Design review of a minibinder against a Chloroflexota sterol-binding protein

The target is a sterol-binding protein from Chloroflexota: MAEKAANLQEAFEMMAARFNPNAAKGVNAIFQFELSGDDGGKYWIKIADQQMEAHEGEHESPTLTIIATAENYLKLVNGEIAPMTAFMQGKLRVKGNMGEAMKLQSIFGL

The starting design is a minibinder of 70 residues: MSRRERKEYALRKIISFGKKIIQVSEPIEELEEELKKGDKKVKDLIEDLTEFLKYAIREHKKYIEKYKNA

Backbone model:
């Protein structure tokens, strides 16, 4: 069984482990994460050619931006709140193409 | 994809987006009442959910057309 992530580094490691290349077929996008709070940070994930790369920092021109507190992002990764529930509660915001954002759920098994 | 497979896929998408439309419509109604009561903190959430609703309606219509044309 997968362990729960205790911090953002572990959360992104778990997302990399969950990456589903088949679900990423035809996806070419940069997903910027802006995660607020004491242990927050900015990260981006590039998906292209059915592969992913995760990086710290800000990308110059992301396809879309995911905004949440680090605490809420950890809950999402740990399966403690569903992505749609978090979105409807304002705990998860999306700036950019919603169709691309919806693909994150299947790509990372959320 | 065969014609049958295209119709089946489009039907699944029609149902999926129909459920999403219903799922966000109820919270929007509730939040609009809270806004009327003076809770200005819900304004951004209403805007976000409304944008998602518009997206979901557009996708729903798209797959209805795909179903008809498959």
């Amino acid at each position: 069984m997968a362990e729960k992530a205790a911090n953002l580094q572990e959360a992104f490691e778990m997302m990399a482990a969950r990456f589903n290349p088949n679900a990423a077929k035809g996806v070419n996008a940069i997903f910027q994460f802006e995660l607020s709070g004491d242990d927050g940070g900015k990260y981006w994930i590039k998906i292209a050619d059915q592969q992913m790369e995760a990086h710290e920092g800000e990308h110059e021109s992301p396809t879309l931006t995911i905004i949440a507190t680090a605490e809420n992002y950890l809950k999402l990764v740990n399966g403690e709140i569903a992505p749609m529930t978090a979105f409807m509660q304002g705990k998860l915001r999306v700036k950019g193409n919603m169709g691309e954002a919806m693909k994150l759920q299947s790509i990372f098994g959320l | 994809m065969s014609r049958r497979e295209r119709k089946e896929y489009a039907l699944r998408k029609i149902i999926s987006f129909g459920k999403k439309i219903i799922q966000v419509s109820e919270p929007i109604e509730e939040l609009e009442e809270e806004l009327k009561k003076g809770d200005k903190k819900v304004k951004d959430l209403i805007e976000d959910l409304t944008e998602f609703l518009k997206y979901a309606i557009r996708e729903h219509k798209k797959y209805i057309e795909k179903y008809k044309n498959a």

The site on the target is mostly helical and rich in methionine. M84, F87, M88, M98, G99 and M102 form a nonpolar surface, accompanied by the polar Q89, G90 in a loop and R93 on a strand. From helix 1 of the starting binder, K20 lies against target M102, while Q23 and V24 meet target M88. Helix 2 supplies the rest of the interface through L45, D48, L49, F52 and Y55. All structures and effects on binding described here are computed, not measured.

Round 1 makes the edit L45V in binder helix 2, where the leucine rests against target Q89. In this variant, predicted recognition of the target is poorer than in the starting design. The complex has no reliable modelled arrangement. Valine is shorter and less suited to a helix, so it may lose both reach and local stability.

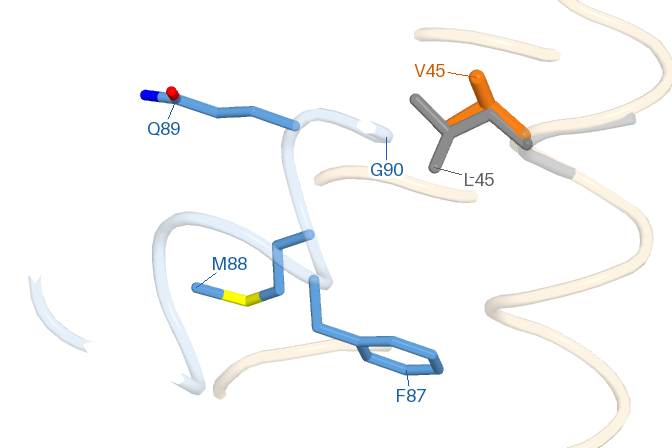
L45V laid onto the earlier design's pose, with the old side chain in gray, the new one in orange and target F87, M88, Q89 and G90 in blue. Dashes in these pictures mark polar contacts in a single prediction; only those that persist from model to model count as bonds in the text.

Round 2 tries D48P, replacing a helix 2 aspartate that touches target F87 and forms a salt bridge with target R93. Introduced into the binder, D48P lowers the predicted affinity. The variant cannot be placed on the target with confidence. Proline removes the charge and lacks the backbone NH that a helix uses for hydrogen bonding, and either loss could be responsible.

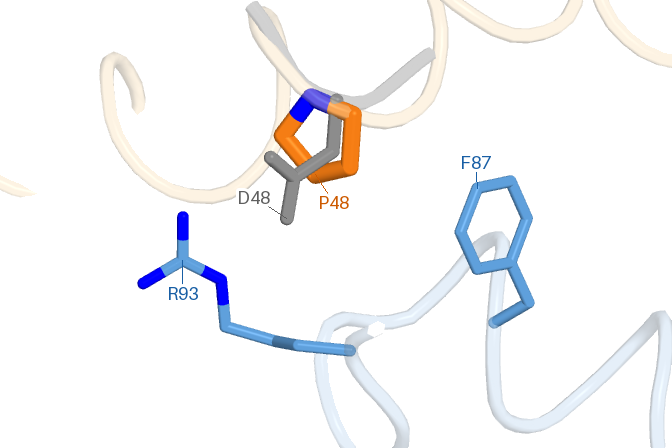
D48P laid onto the earlier design's pose, beside target F87 and R93.

In round 3, D48E lengthens the acidic side chain that pairs with target R93. Against the target, this is expected to make for a worse binder. No dependable set of contacts emerges. Since glutamate keeps the negative charge, the result suggests that the position of the carboxylate matters as well.

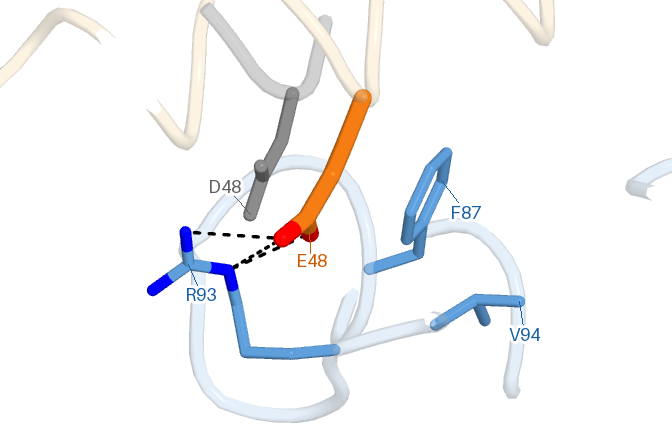
D48E with target F87, R93 and V94.

Round 4 turns to helix 1 with G18A, at a glycine that has no consistent contact with the target. Checked in silico, it looks like a downgrade. The binding mode is uncertain, and the contacts do not explain the loss. Alanine usually stabilizes a helix, but its methyl group might disturb packing within the binder.

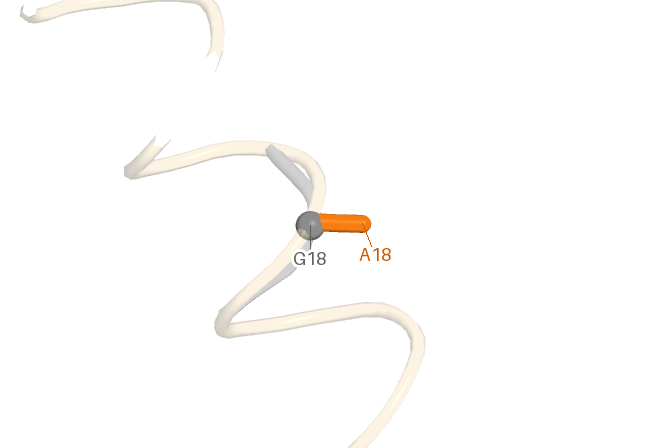
G18A laid onto the earlier design's pose, with no target residue near enough to be drawn.

Round 5 tests P27A, at a helix 1 proline that only grazes target M88. The computed effect on binding is neutral. The binder adopts a different pose, in which A27 lies against target M98. Replacing the proline with a small helix-friendly residue apparently brings no net benefit, and the edit is not carried forward.

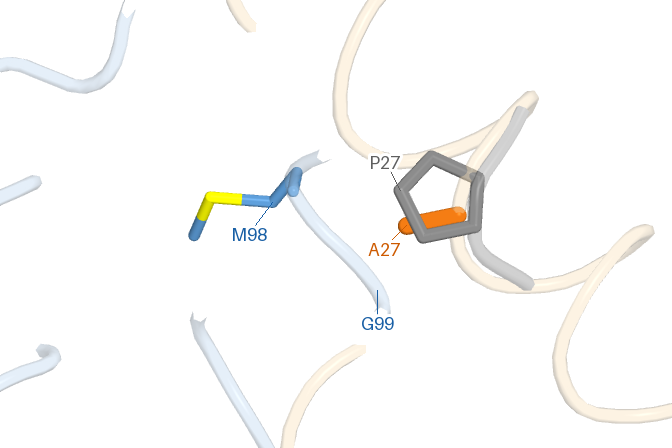
P27A with target M98 and G99, the old binder laid onto the new pose.

Round 6 makes F52R in helix 2, where the phenyl ring sits among target M84, F87 and M98. Modelled recognition of the target is poorer than in the best design so far, which is still the starting one. The variant finds no convincing position. A likely reason is the cost of burying a charged group among nonpolar side chains.

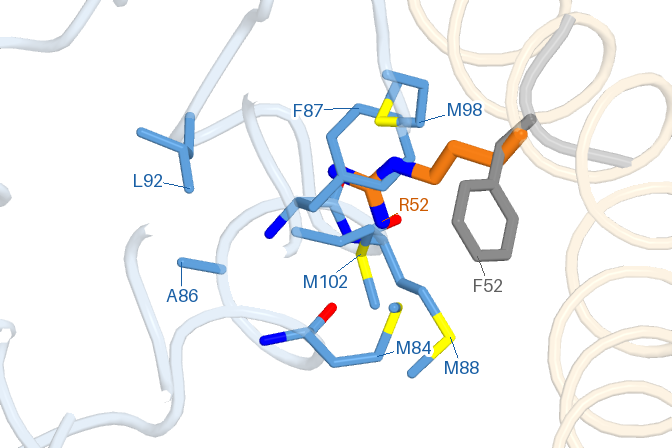
F52R laid onto the earlier design's pose, among target residues including M84, F87, M98 and M102.

Round 7 brings L49M, at a helix 2 leucine in contact with target F87 and M88. With methionine in its place, the predicted affinity is compromised. The new contacts cannot be assigned reliably. Both residues are hydrophobic, so the branched, less flexible shape of leucine may be what suits this surface.

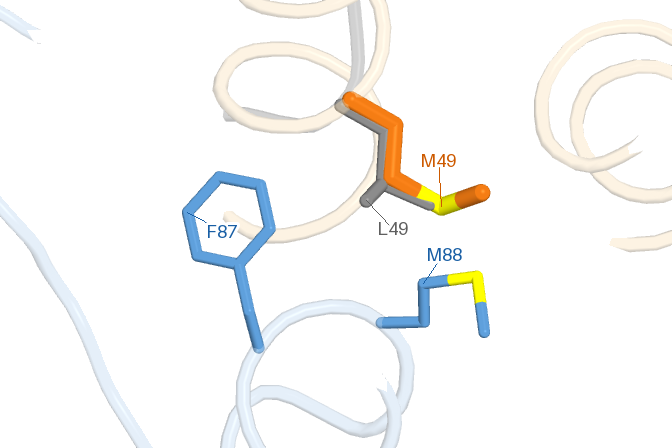
L49M laid onto the earlier design's pose, next to target F87 and M88.

In round 8, F52I exchanges the ring that meets target M84, F87 and M98 for a branched aliphatic group. In the prediction, this makes for an essentially unchanged binder. The pose shifts, and I52 touches target M84, F87, M88 and M102. The patch seems able to accept another sizeable nonpolar residue if the binder settles differently. With no gain to carry forward, F52 stays.

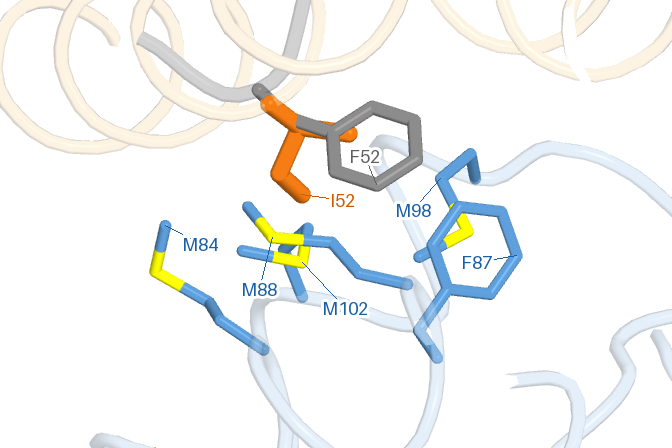
F52I with target M84, F87, M88, M98 and M102, the old binder laid onto the new pose.

Round 9 tries V24I, adding a carbon to the helix 1 valine that leans on target M88. On computational checking, it looks like a step down in binding. The model gives no trustworthy placement. Space beside target M88, or between the binder's helices, may be too tight for the larger residue.

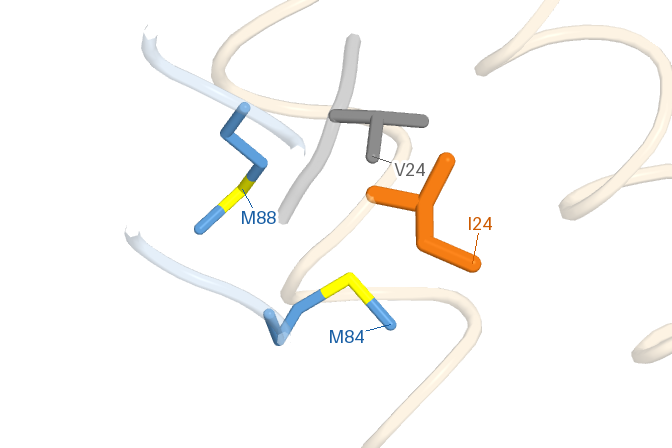
V24I with target M84 and M88.

Round 10 makes K20F in helix 1, where the lysine lies against target M102. The predicted effect on binding is detrimental. No well-defined complex results. A nonpolar residue is a reasonable chemical partner for methionine, so the difficulty may lie in the width and rigidity of the ring.

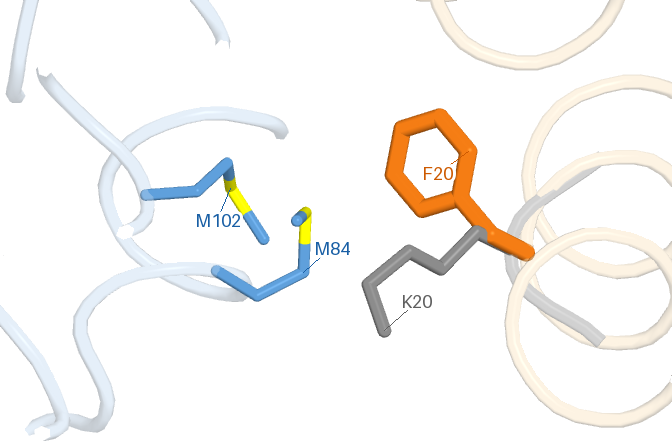
K20F laid onto the earlier design's pose, near target M84 and M102.

Round 11 tests F52N, at the binder's contact with target M84, F87 and M98. The variant is predicted to recognize the target less well than the best design so far. Its position on the target is unresolved. Asparagine is small and polar, and probably cannot cover the hydrophobic patch as phenylalanine or isoleucine does.

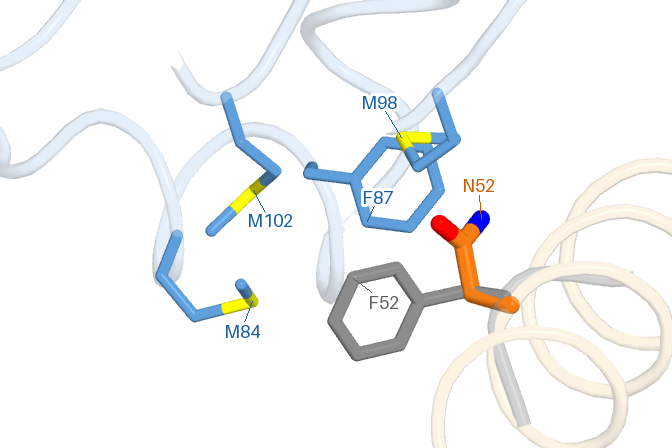
F52N laid onto the earlier design's pose, with target M84, F87, M98 and M102.

In round 12, D48G removes the side chain that meets target F87 and R93. Introduced into the binder, it gives a weaker computed affinity. The model does not settle on a binding mode. Glycine cannot form the salt bridge, and its flexibility may also loosen helix 2.

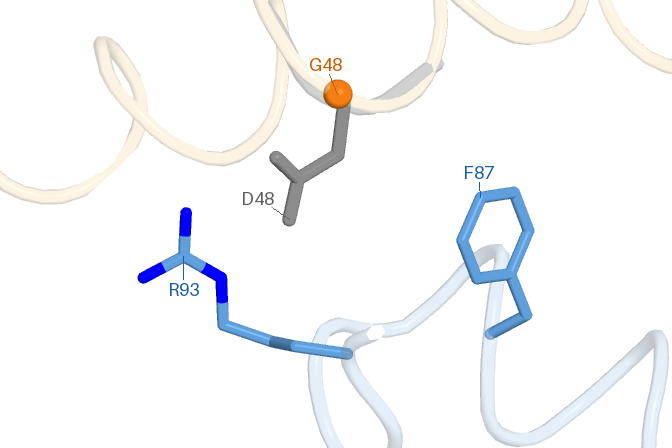
D48G laid onto the earlier design's pose, beside target F87 and R93.

Round 13 makes Y55H, at a helix 2 tyrosine that covers target M98, G99 and M102. Against the target, this is predicted to make for a worse binder. Where the histidine would sit is uncertain. Its smaller, more polar ring is plausibly a poorer cover for the methionines and the open surface over the glycine.

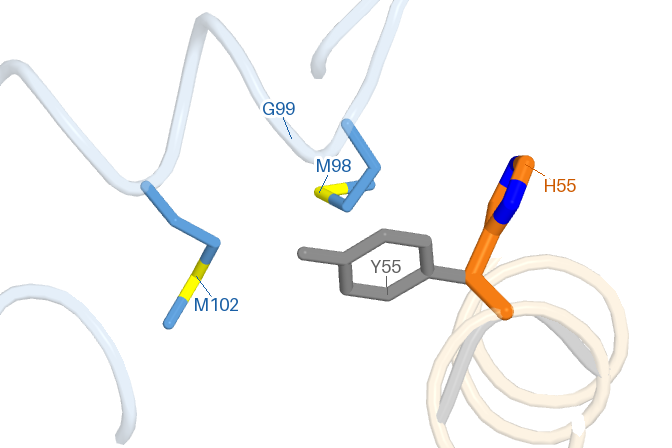
Y55H laid onto the earlier design's pose, with target M98, G99 and M102.

Round 14 tries L49V, shortening the binder residue that rests on target F87 and M88. Checked in silico, it comes out as a downgrade. No reliable pose accompanies it. Valine may fall short of the target surface, and together with L49M this points to a need for leucine's particular shape.

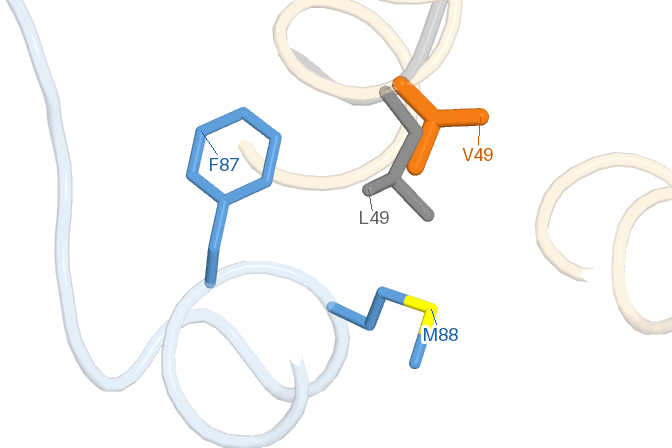
L49V laid onto the earlier design's pose, next to target F87 and M88.

Round 15 tests D48W, putting a large aromatic group where aspartate meets target F87 and R93. The modelled effect on binding is unfavorable. The contacts of the tryptophan remain doubtful, but any packing it offers apparently fails to make up for the lost salt bridge or the added bulk. The starting design remains the best design so far.

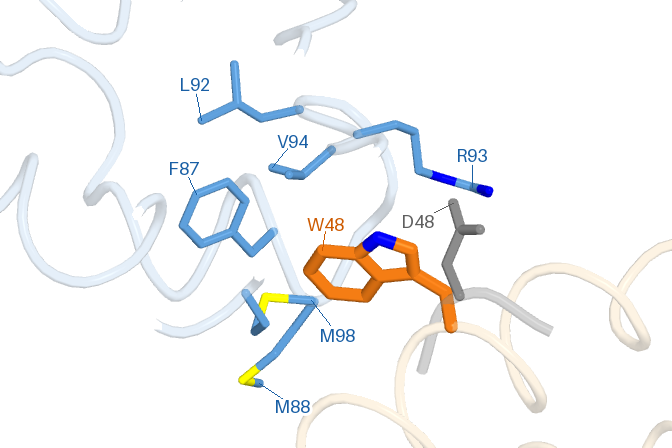
D48W among target F87, M88, L92, R93, V94 and M98.

Round 16 makes K20M, at the helix 1 lysine beside target M102. In this variant, predicted recognition of the target is greatly improved over the best design so far. M20 lies against the same target residue, M102. Methionine keeps the long, unbranched form of lysine without the charge, which probably lets it join the nonpolar surface at a lower cost in lost hydration. The contrast with K20F suggests that a slim, flexible shape matters along with hydrophobicity. K20M is carried forward.

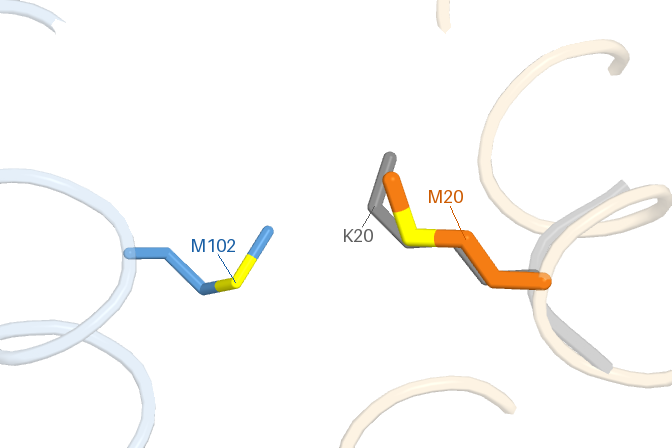
K20M with target M102.

Round 17 adds P27R to the K20M design, at the helix 1 proline that only brushes target M88. Introduced into this binder, P27R improves the predicted affinity. R27 lies along target M88 and forms a hydrogen bond to its backbone. Arginine can pack with its aliphatic stem while its tip donates a hydrogen bond, which likely accounts for the gain. Alanine has no such reach or donor group, consistent with its neutral result, although it was tested without M20. The best design so far now carries K20M and P27R.

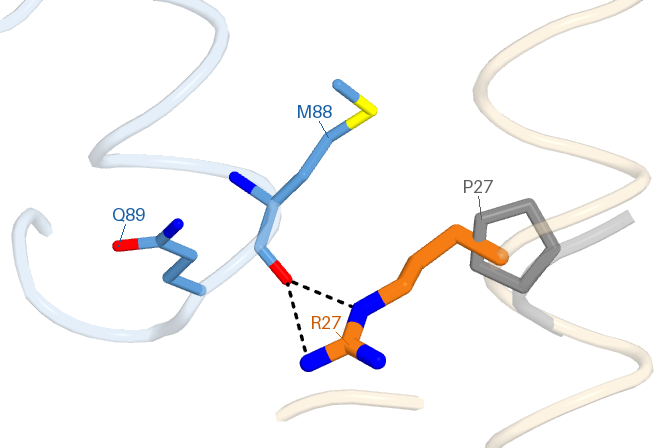
P27R with target M88 and Q89.

Round 18 tries L49K on that design, at the helix 2 leucine against target F87 and M88. The edit is expected to make for a far worse binder. The variant has no credible docked arrangement. Lysine would bring a charge into a hydrophobic contact where even nonpolar substitutes fare poorly, a likely cause of the large loss. L49 is retained.

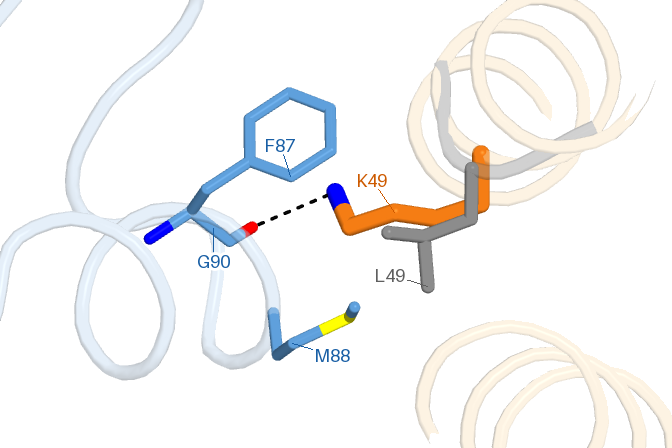
L49K with target F87, M88 and G90.

Round 19 makes L45Q in helix 2, where the leucine of the best design so far touches target M88 and G90. Checked computationally, it looks like a downgrade in binding. Q45 stays against target G90 and forms a hydrogen bond to the backbone of target M88, but no longer packs against that residue. The new bond probably does not repay the lost nonpolar contact and the cost of taking an amide out of water. L45 is retained.

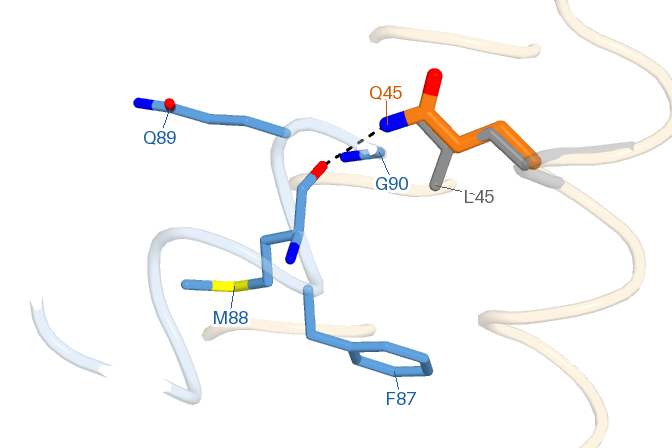
L45Q with target F87, M88, Q89 and G90.

The best design overall carries K20M and P27R, has a confidently modelled interface, and is predicted to bind far better than the start: MSRRERKEYALRKIISFGKMIIQVSERIEELEEELKKGDKKVKDLIEDLTEFLKYAIREHKKYIEKYKNA

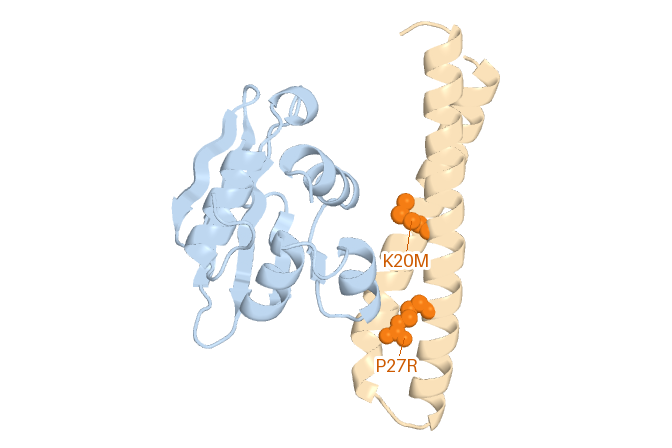
The whole final complex, with the target in pale blue, the binder in pale orange and the side chains changed by K20M and P27R as orange spheres.

The predictions favor a binder that covers this target's methionines and F87 with nonpolar side chains of closely matched shape. On binder helix 1, they favor a slim, uncharged methionine at position 20 against target M102, over lysine or phenylalanine. At position 27 they favor arginine, which reaches the backbone of target M88. On helix 2, they favor L45 against target M88 and G90, L49 against target F87 and M88, and Y55 over target M98, G99 and M102. Position 52 calls for a substantial hydrophobic residue facing target M84, F87, M98 and M102: phenylalanine serves, and isoleucine does about as well in the starting design, in a different pose. At position 48, aspartate paired with target R93 is preferred to every replacement tried, including glutamate.

The predictions disfavor charged or polar substitutes at binder positions 45, 49 and 52, histidine at 55, and proline, glycine or a bulky ring at 48. They also disfavor the seemingly mild G18A, V24I, L45V, L49M and L49V. Most of these variants lack a reliable modelled complex, so the reasons remain inferences, but the pattern suggests that this site selects for side-chain length and branching as well as for chemical class.